Changing a nanobody against a sesame pentatricopeptide repeat protein

The starting design was a nanobody (VHH) modelled against a mostly helical site on a pentatricopeptide repeat-containing protein from Sesamum. All structures and binding outcomes here were computed, with no affinity measurements behind them. Numbering is sequential along each chain, not an antibody scheme.

Target: MRELGLMRDLLSYNHVLGLYASDGRYKDAVATFDEMLKSLIKPDDSTFKSLGIILLKCGVPKNAIEKLELIRKEDTERGLQAWTSTLSSVIDMDDDVTDDDV

Starting nanobody: QVQLVESGGGLVQAGGSLRLSCAASGSTDSILNMGWYRQAPGKQRDFLAVIIFDDITIYADSVKGRFTISRDNAKNTAYLQMNSLKVEDTAVYYCAAILSSGSTTFYWGQGTQVTVSS

This is the structural model for those sequences.
Amino acid sequence: MRELGLMRDLLSYNHVLGLYASDGRYKDAVATFDEMLKSLIKPDDSTFKSLGIILLKCGVPKNAIEKLELIRKEDTERGLQAWTSTLSSVIDMDDDVTDDDV
Amino acid sequence: QVQLVESGGGLVQAGGSLRLSCAASGSTDSILNMGWYRQAPGKQRDFLAVIIFDDITIYADSVKGRFTISRDNAKNTAYLQMNSLKVEDTAVYYCAAILSSGSTTFYWGQGTQVTVSS
């Protein structure tokens, strides 16, 4: 995703994430979220609303998403780890493990 | 390097139960989550359940209420209790683990066959 230098703020990331979520481009959405975190852009409630829509469409029940959000509100780091792990698990981002150097 | 070995698969009648086990060995200290997936012939792999931090469990809608994931930290082993099995649950079942926070890198087991006969 070597996009324009214009994807460096929270609003731009949230906008693109919302478009990918609505278009059913879930792998692209998760990749966008990963790029957001690596760029040290702090996600907000709008970010997690879009991610929650993705999880719903992927078959995760609403009460599980509410649990993830509650954890995030109580402990930001633990919540972020739980959200990221859940997204990775249910979207099946990469079924090939990067091989270790032998 | 982590190795995952599934066991407990086999043939079972519809309505029956099976308990799958996934034993992790090697560099298990940093396992963040363990999860279960399945793949039926001619279909894409489906997410079933994941346990995160040993206390957060998430299930796919299709198995909620019938399947239960759990983990025994002392044995580095995850379990999938499968009840009220249906013919459409027939598949190869895979265990997976993520070893680092926020990573998309998975370690996969080799799979165990579950066959549900009517």

The binder's CDR2 made much of the contact. Its I52, F53, I56 and I58 lay across a patch that included target V60, L68, I71, Q81, A82 and T86, while its D55 formed a salt bridge with target R78. Binder N33, Y37, F47 and F106 gathered around target S89, and binder R45 reached target D92 and D95. Each trial was compared with the parent sequence, meaning the best design up to that point.

Trial 1. With N33H installed, the nanobody was predicted to be a far inferior binder. In CDR1, N33 had hydrogen-bonded to target S85 and S89, whereas the histidine variant gave no reliable pose. The larger, rigid ring may have been too much for the space beside that helix.

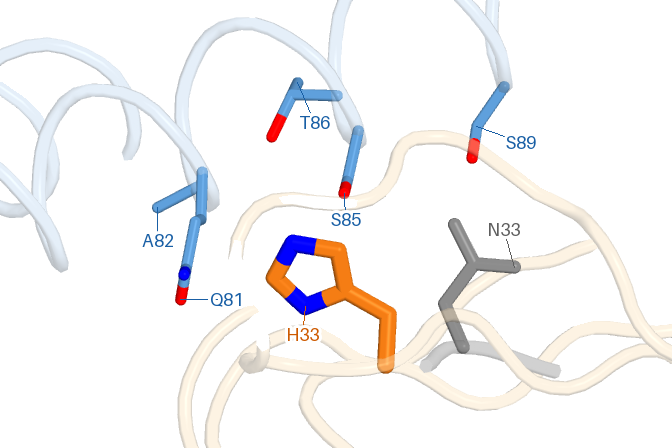
N33H near target S85 and S89, with the old side chain gray, the new one orange and target residues blue. The close-ups each come from a single predicted structure, whose polar contacts are dashed; some don't hold up in repeat predictions, and the text doesn't count them.

Trial 2. Carrying L32F and D55Y, the modelled complex appeared much less stable than that of the parent sequence. Binder L32 in CDR1 had only grazed target S85, while D55 had paired with target R78. No dependable pose emerged. Losing the charge pair was a plausible cause, but the two changes could not be separated.

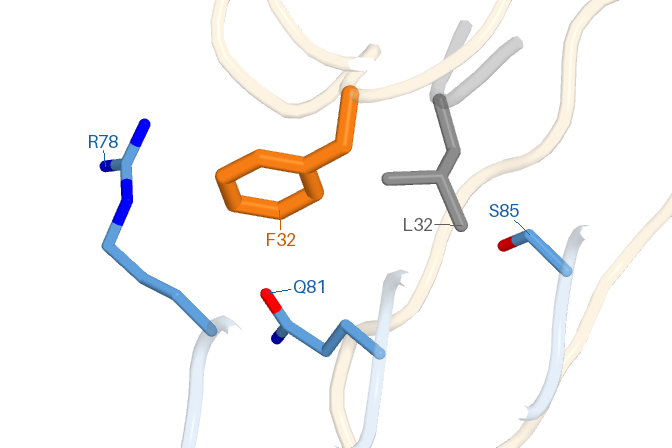
L32F with target R78, Q81 and S85.

Trial 3. The predicted interface with I58L was far worse than that of the parent sequence. In CDR2, isoleucine had contacted target V60, L68 and T86; leucine kept only L68, and the binder shifted. These side chains are the same size but branch at different carbons, which suggested that shape mattered here as well as hydrophobicity.

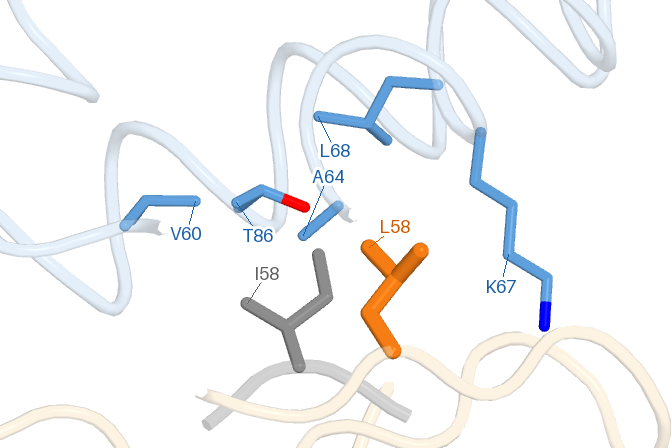
I58L among target V60, A64, K67, L68 and T86.

Trial 4. Per the model, binding after Y107L moved downward. Neither tyrosine nor leucine at this CDR3 position held a lasting contact with the target, so the contacts did not explain the loss.

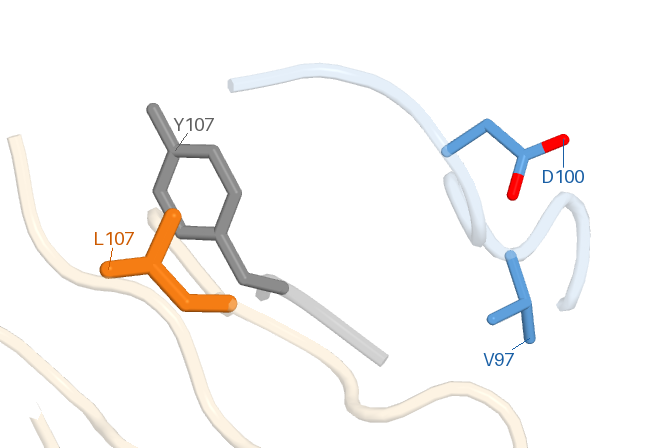
Y107L with target V97 and D100.

Trial 5. On this prediction, N33A together with T104N made binding stronger. Binder A33 gave up the hydrogen bonds to target S85 and S89. In CDR3, T104 had brushed target S88, M93 and D94, and N104 brushed only S88. Binder R45 also lost its salt bridge to target D92. These losses did not account for the gain, and neither change could take the credit alone. Still, the N33 hydrogen bonds were evidently dispensable, which fitted crowding as the trouble with histidine. Both changes entered the parent sequence.

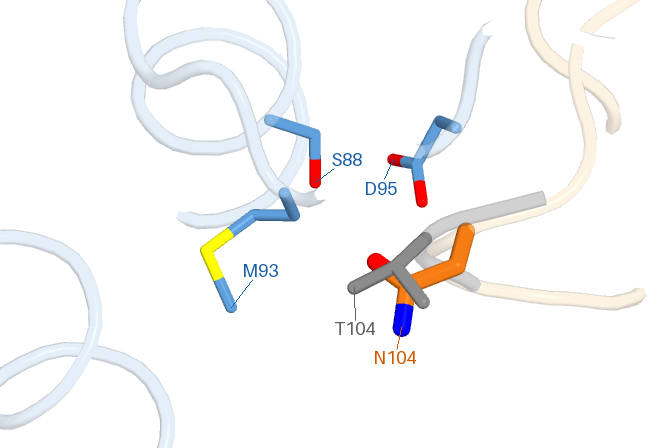
T104N with target S88, M93 and D95.

Trial 6. With D55N, the computed affinity for the target fell sharply. Aspartate had formed the salt bridge to target R78, and asparagine left the binder without a convincing pose. Asparagine keeps nearly the same shape but is neutral, so the negative charge was probably what mattered.

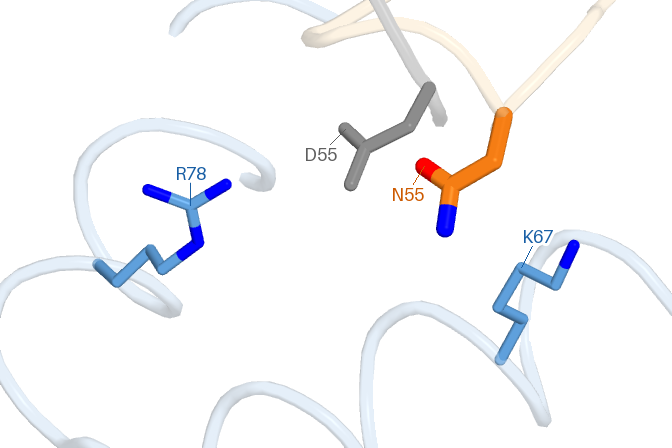
D55N with target K67 and R78.

Trial 7. Once I98L was installed, the model rated the nanobody a superior binder. Isoleucine at this CDR3 position had only skimmed target S85 and S89. Leucine settled against S85, and binder F106 picked up packing on target S89, as it had in the starting design. Branching farther from the backbone may have helped leucine reach the helix. I98L was carried forward.

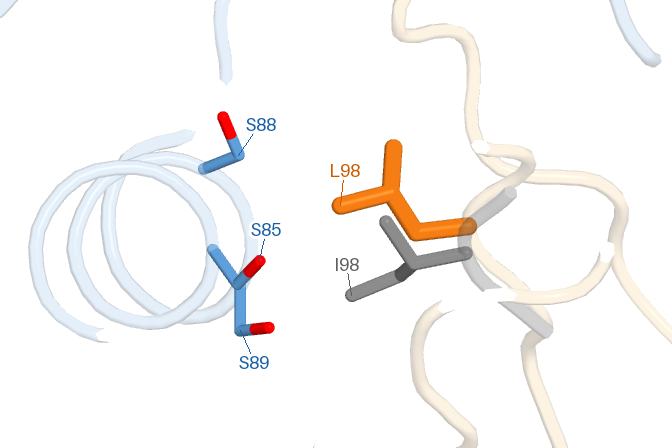
I98L beside target S85, S88 and S89.

Trial 8. The complex carrying I58Q appeared far less stable in the prediction. In the parent sequence, I58 nestled among target V60, A64, L68 and T86; with glutamine, no pose could be trusted. A polar amide was probably a poor match for this largely nonpolar patch, which leucine had also failed to suit.

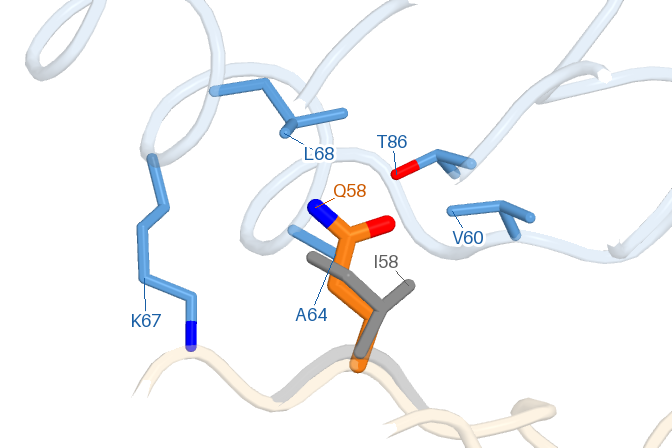
I58Q, with the variant laid onto the earlier design's pose, among target V60, A64, K67, L68 and T86.

Trial 9. For V50L, the computed interface was worse than that of the parent sequence. Valine in CDR2 had rested on target S89, and leucine touched both S89 and T86. The added contact brought no benefit, perhaps because the longer side chain crowded a space that valine already filled.

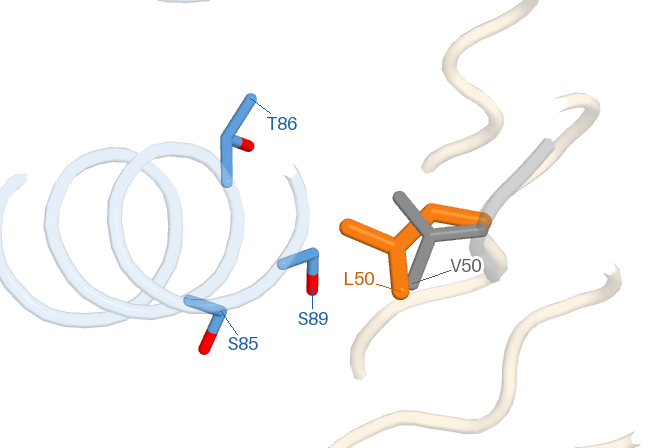
V50L beside target S85, T86 and S89.

Trial 10. After T105S, modelled binding moved neither up nor down to any clear degree. Neither residue at this CDR3 position engaged the target consistently, so the missing methyl group presumably had little to do at the interface. The parent sequence kept T105.

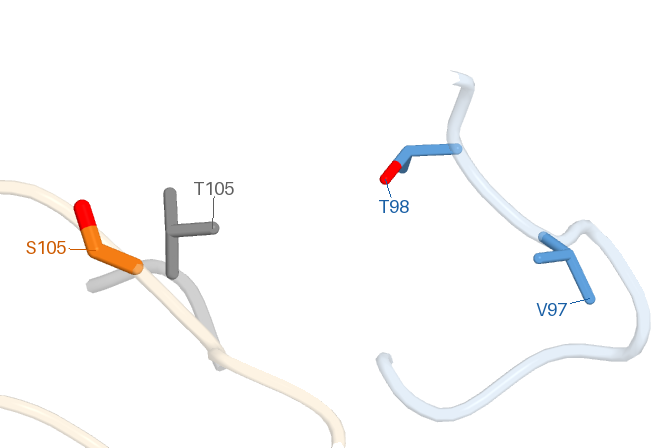
T105S with target V97 and T98.

Trial 11. T57Q with F106S was predicted to make binding much weaker. In CDR2, T57 had made a backbone hydrogen bond to target K67, but Q57 held no stable contact. In CDR3, F106 had lain against target S88 and S89, whereas S106 met target L40 in a shifted pose. Binder I58 also lost target T86. Both loops were disturbed, and the damage could not be assigned to either change.

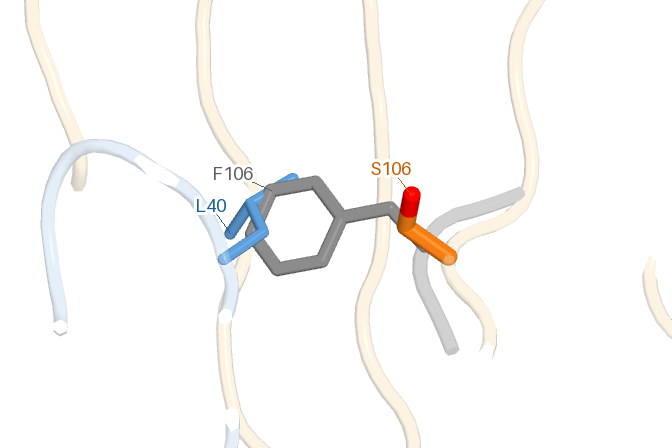
F106S and target L40, with the old binder laid onto the new pose.

Trial 12. With I56L and F106Y, the expected affinity fell. In CDR2, L56 kept isoleucine's contact with target I71 and added K67, while Y106 left target S88 and S89 for M93. The binder's framework gained packing, Y37 on target M93 and both Q44 and R45 on target D95. However, binder I52 lost target A82, and binder T57 lost its bond to target K67. The new contacts may not have repaid those CDR2 losses.

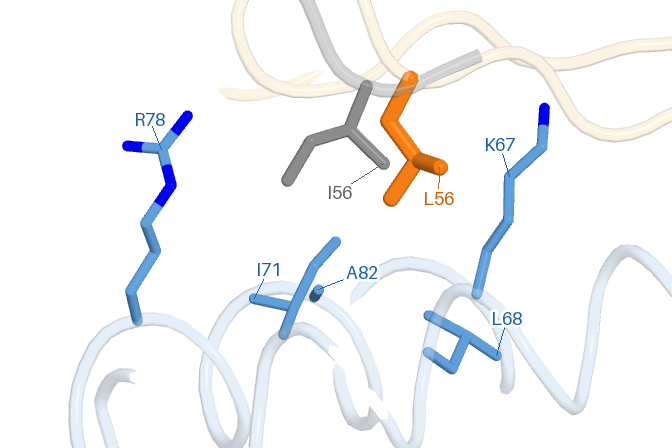
I56L among target K67, L68, I71, R78 and A82.

Trial 13. With I56L and S100P installed, the design was predicted to be an inferior binder. L56 again touched target K67 as well as I71. In CDR3, S100 had no regular contact, and proline just reached target Q81. Binder I52 gained target T86 and binder F53 gained target A82, so the contacts offered no clear reason for the decline. I56L was common to two weaker designs, but was never tested alone.

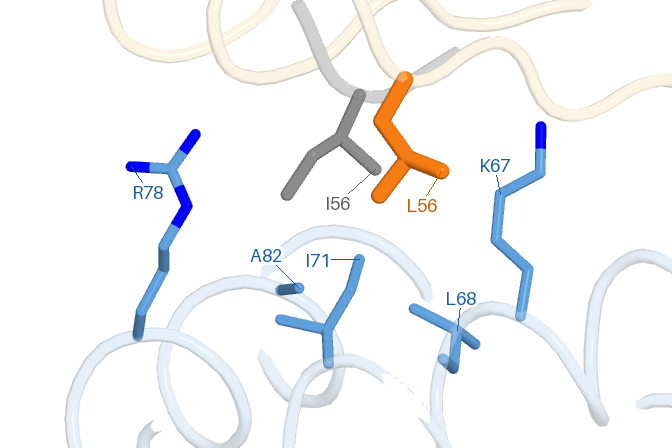
I56L with target K67, L68, I71, R78 and A82.

Trial 14. Carrying T57V and Y107N, the computed complex appeared less stable than that of the parent sequence. Binder T57's backbone hydrogen bond to target K67 gave way to a faint touch from valine, and binder position 107 again made no sustained contact. Valine resembles threonine without the hydroxyl, and may have altered how the backbone sat. Y107N could equally have contributed, since Y107L alone had been unfavorable.

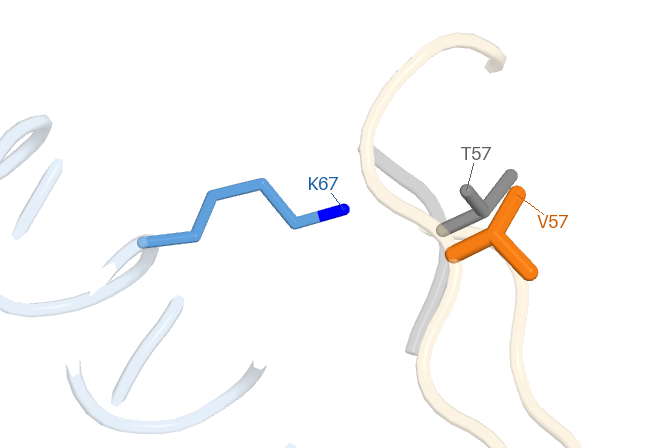
T57V beside target K67.

Trial 15. The modelled interface with F53I was far poorer than that of the parent sequence. The CDR2 phenylalanine had lain against target R78 and Q81, and the isoleucine variant found no credible pose. A flat aromatic ring can cover such long polar side chains, which a shorter, branched residue probably could not do.

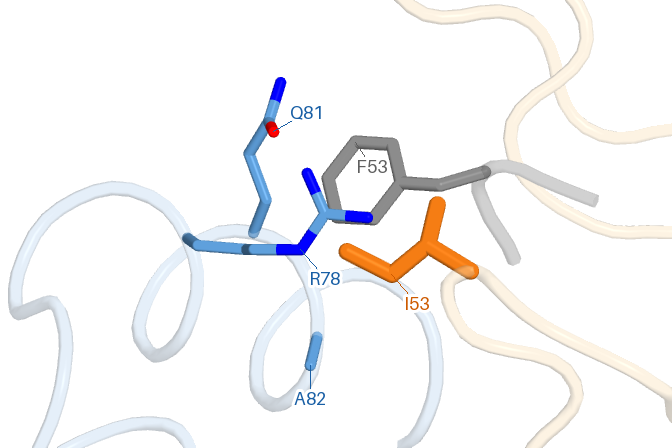
F53I with target R78, Q81 and A82.

Trial 16. According to the model, D55S sent binding steeply downward. Serine could not reproduce the salt bridge to target R78, and the pose became uncertain. All three neutral replacements tried at binder position 55, two of them alone, had now behaved alike, supporting a need for the charge.

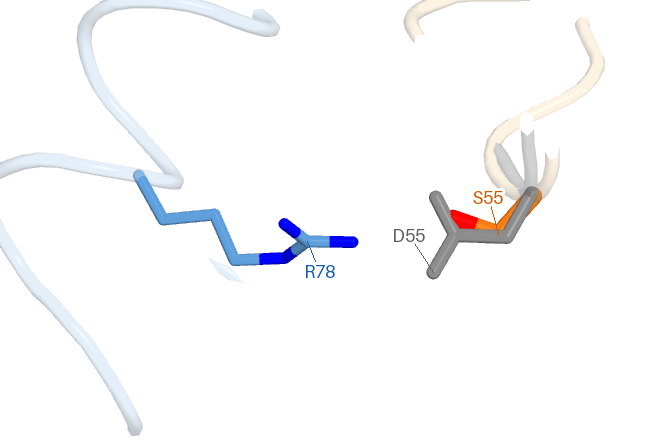
D55S, with the variant laid onto the earlier design's pose, and target R78.

Trial 17. On this prediction, I52V made binding far weaker. Valine in CDR2 contacted target A82 and S85 just as isoleucine had, so the contacts alone did not explain the drop. Removing one carbon may have loosened the fit against these small residues.

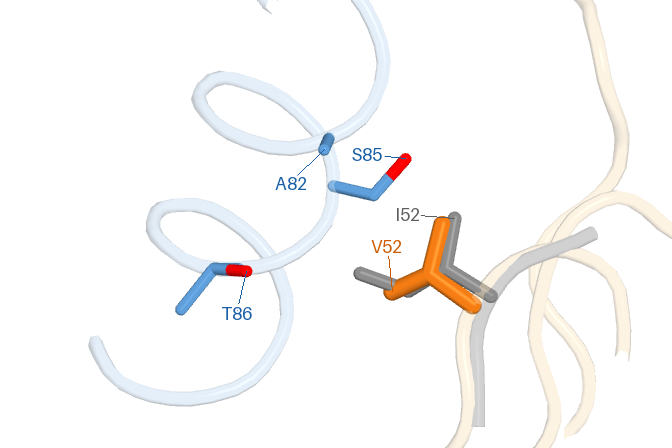
I52V beside target A82, S85 and T86.

Trial 18. With T105S and Y107I, the predicted affinity stayed about where it was. Neither CDR3 position held the target before or after, although binder L98 gained packing on target S88. Tyrosine was therefore not indispensable at 107, but why this pair was tolerated when Y107L was not remained unclear. Neither change was kept.

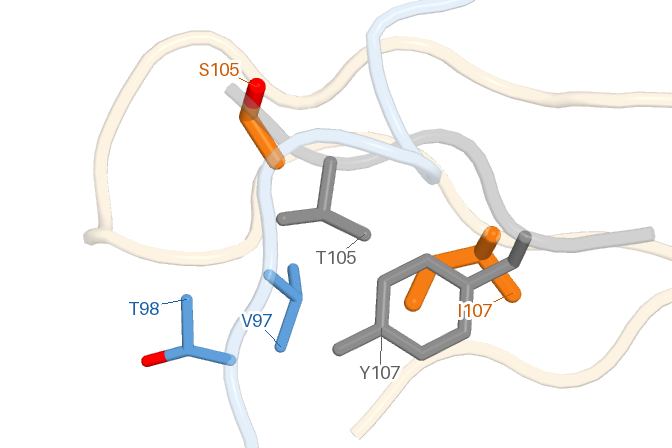
T105S and Y107I with target V97 and T98.

Trial 19. With F106K installed, the nanobody was predicted to be a superior binder. Phenylalanine had packed against target S88 and S89. Lysine instead hydrogen-bonded to the backbone of S88, and binder L98 gained packing on that same serine. A long, flexible hydrogen-bond donor may have suited the end of this helix better than a ring. The target's acidic tail might also welcome a positive charge, though no salt bridge appeared. F106K was kept.

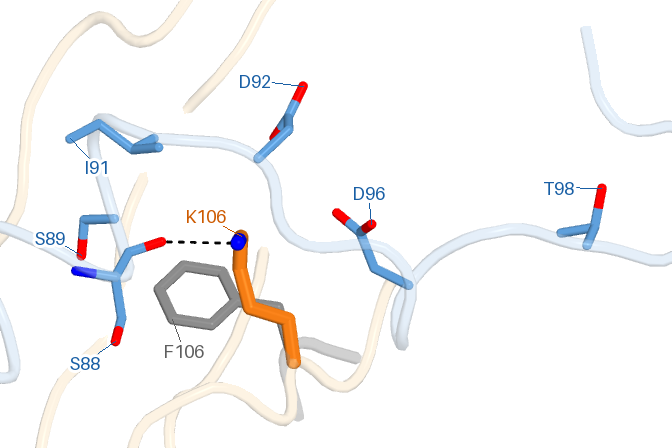
F106K with target S88, S89, I91, D92, D96 and T98.

The best design overall carried N33A, I98L, T104N and F106K, and its predicted binding was far better than that of the starting design.

Final nanobody: QVQLVESGGGLVQAGGSLRLSCAASGSTDSILAMGWYRQAPGKQRDFLAVIIFDDITIYADSVKGRFTISRDNAKNTAYLQMNSLKVEDTAVYYCAALLSSGSNTKYWGQGTQVTVSS

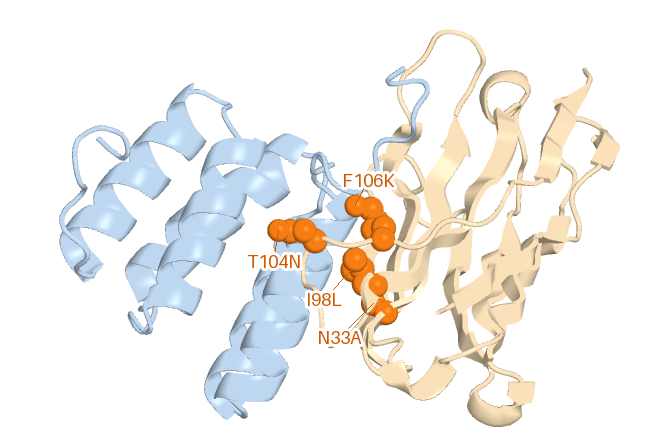
The whole final complex, with the target pale blue, the binder pale orange and side chains that differ from the start shown as orange spheres.

Its interface was modelled with confidence. CDR2 was unchanged, while CDR3 had gathered around target S88: binder L98 packed against it, and binder S103, N104 and K106 hydrogen-bonded to it. N104 also bonded to target D34.

For this target, the predictions favored a closely fitted CDR2. That meant a negative charge at binder 55 for target R78, an aromatic ring at 53 over target R78 and Q81, isoleucine at 52 against target A82 and S85, and isoleucine at 58 among target V60, A64, L68 and T86. Valine at binder 50 was preferred to leucine, and keeping I56 and T57 looked prudent, although that evidence came only from paired changes. Binder Y37 and F47 remained against target S89 and were never varied.

Along target S85 to S89, the predictions favored leucine at binder 98, lysine at 106 and, as a pair, alanine at 33 with asparagine at 104. They argued against histidine at binder 33, leucine at 107, a neutral residue at 55, and even conservative swaps at 52 and 58, where the exact shape of the side chain seemed to count.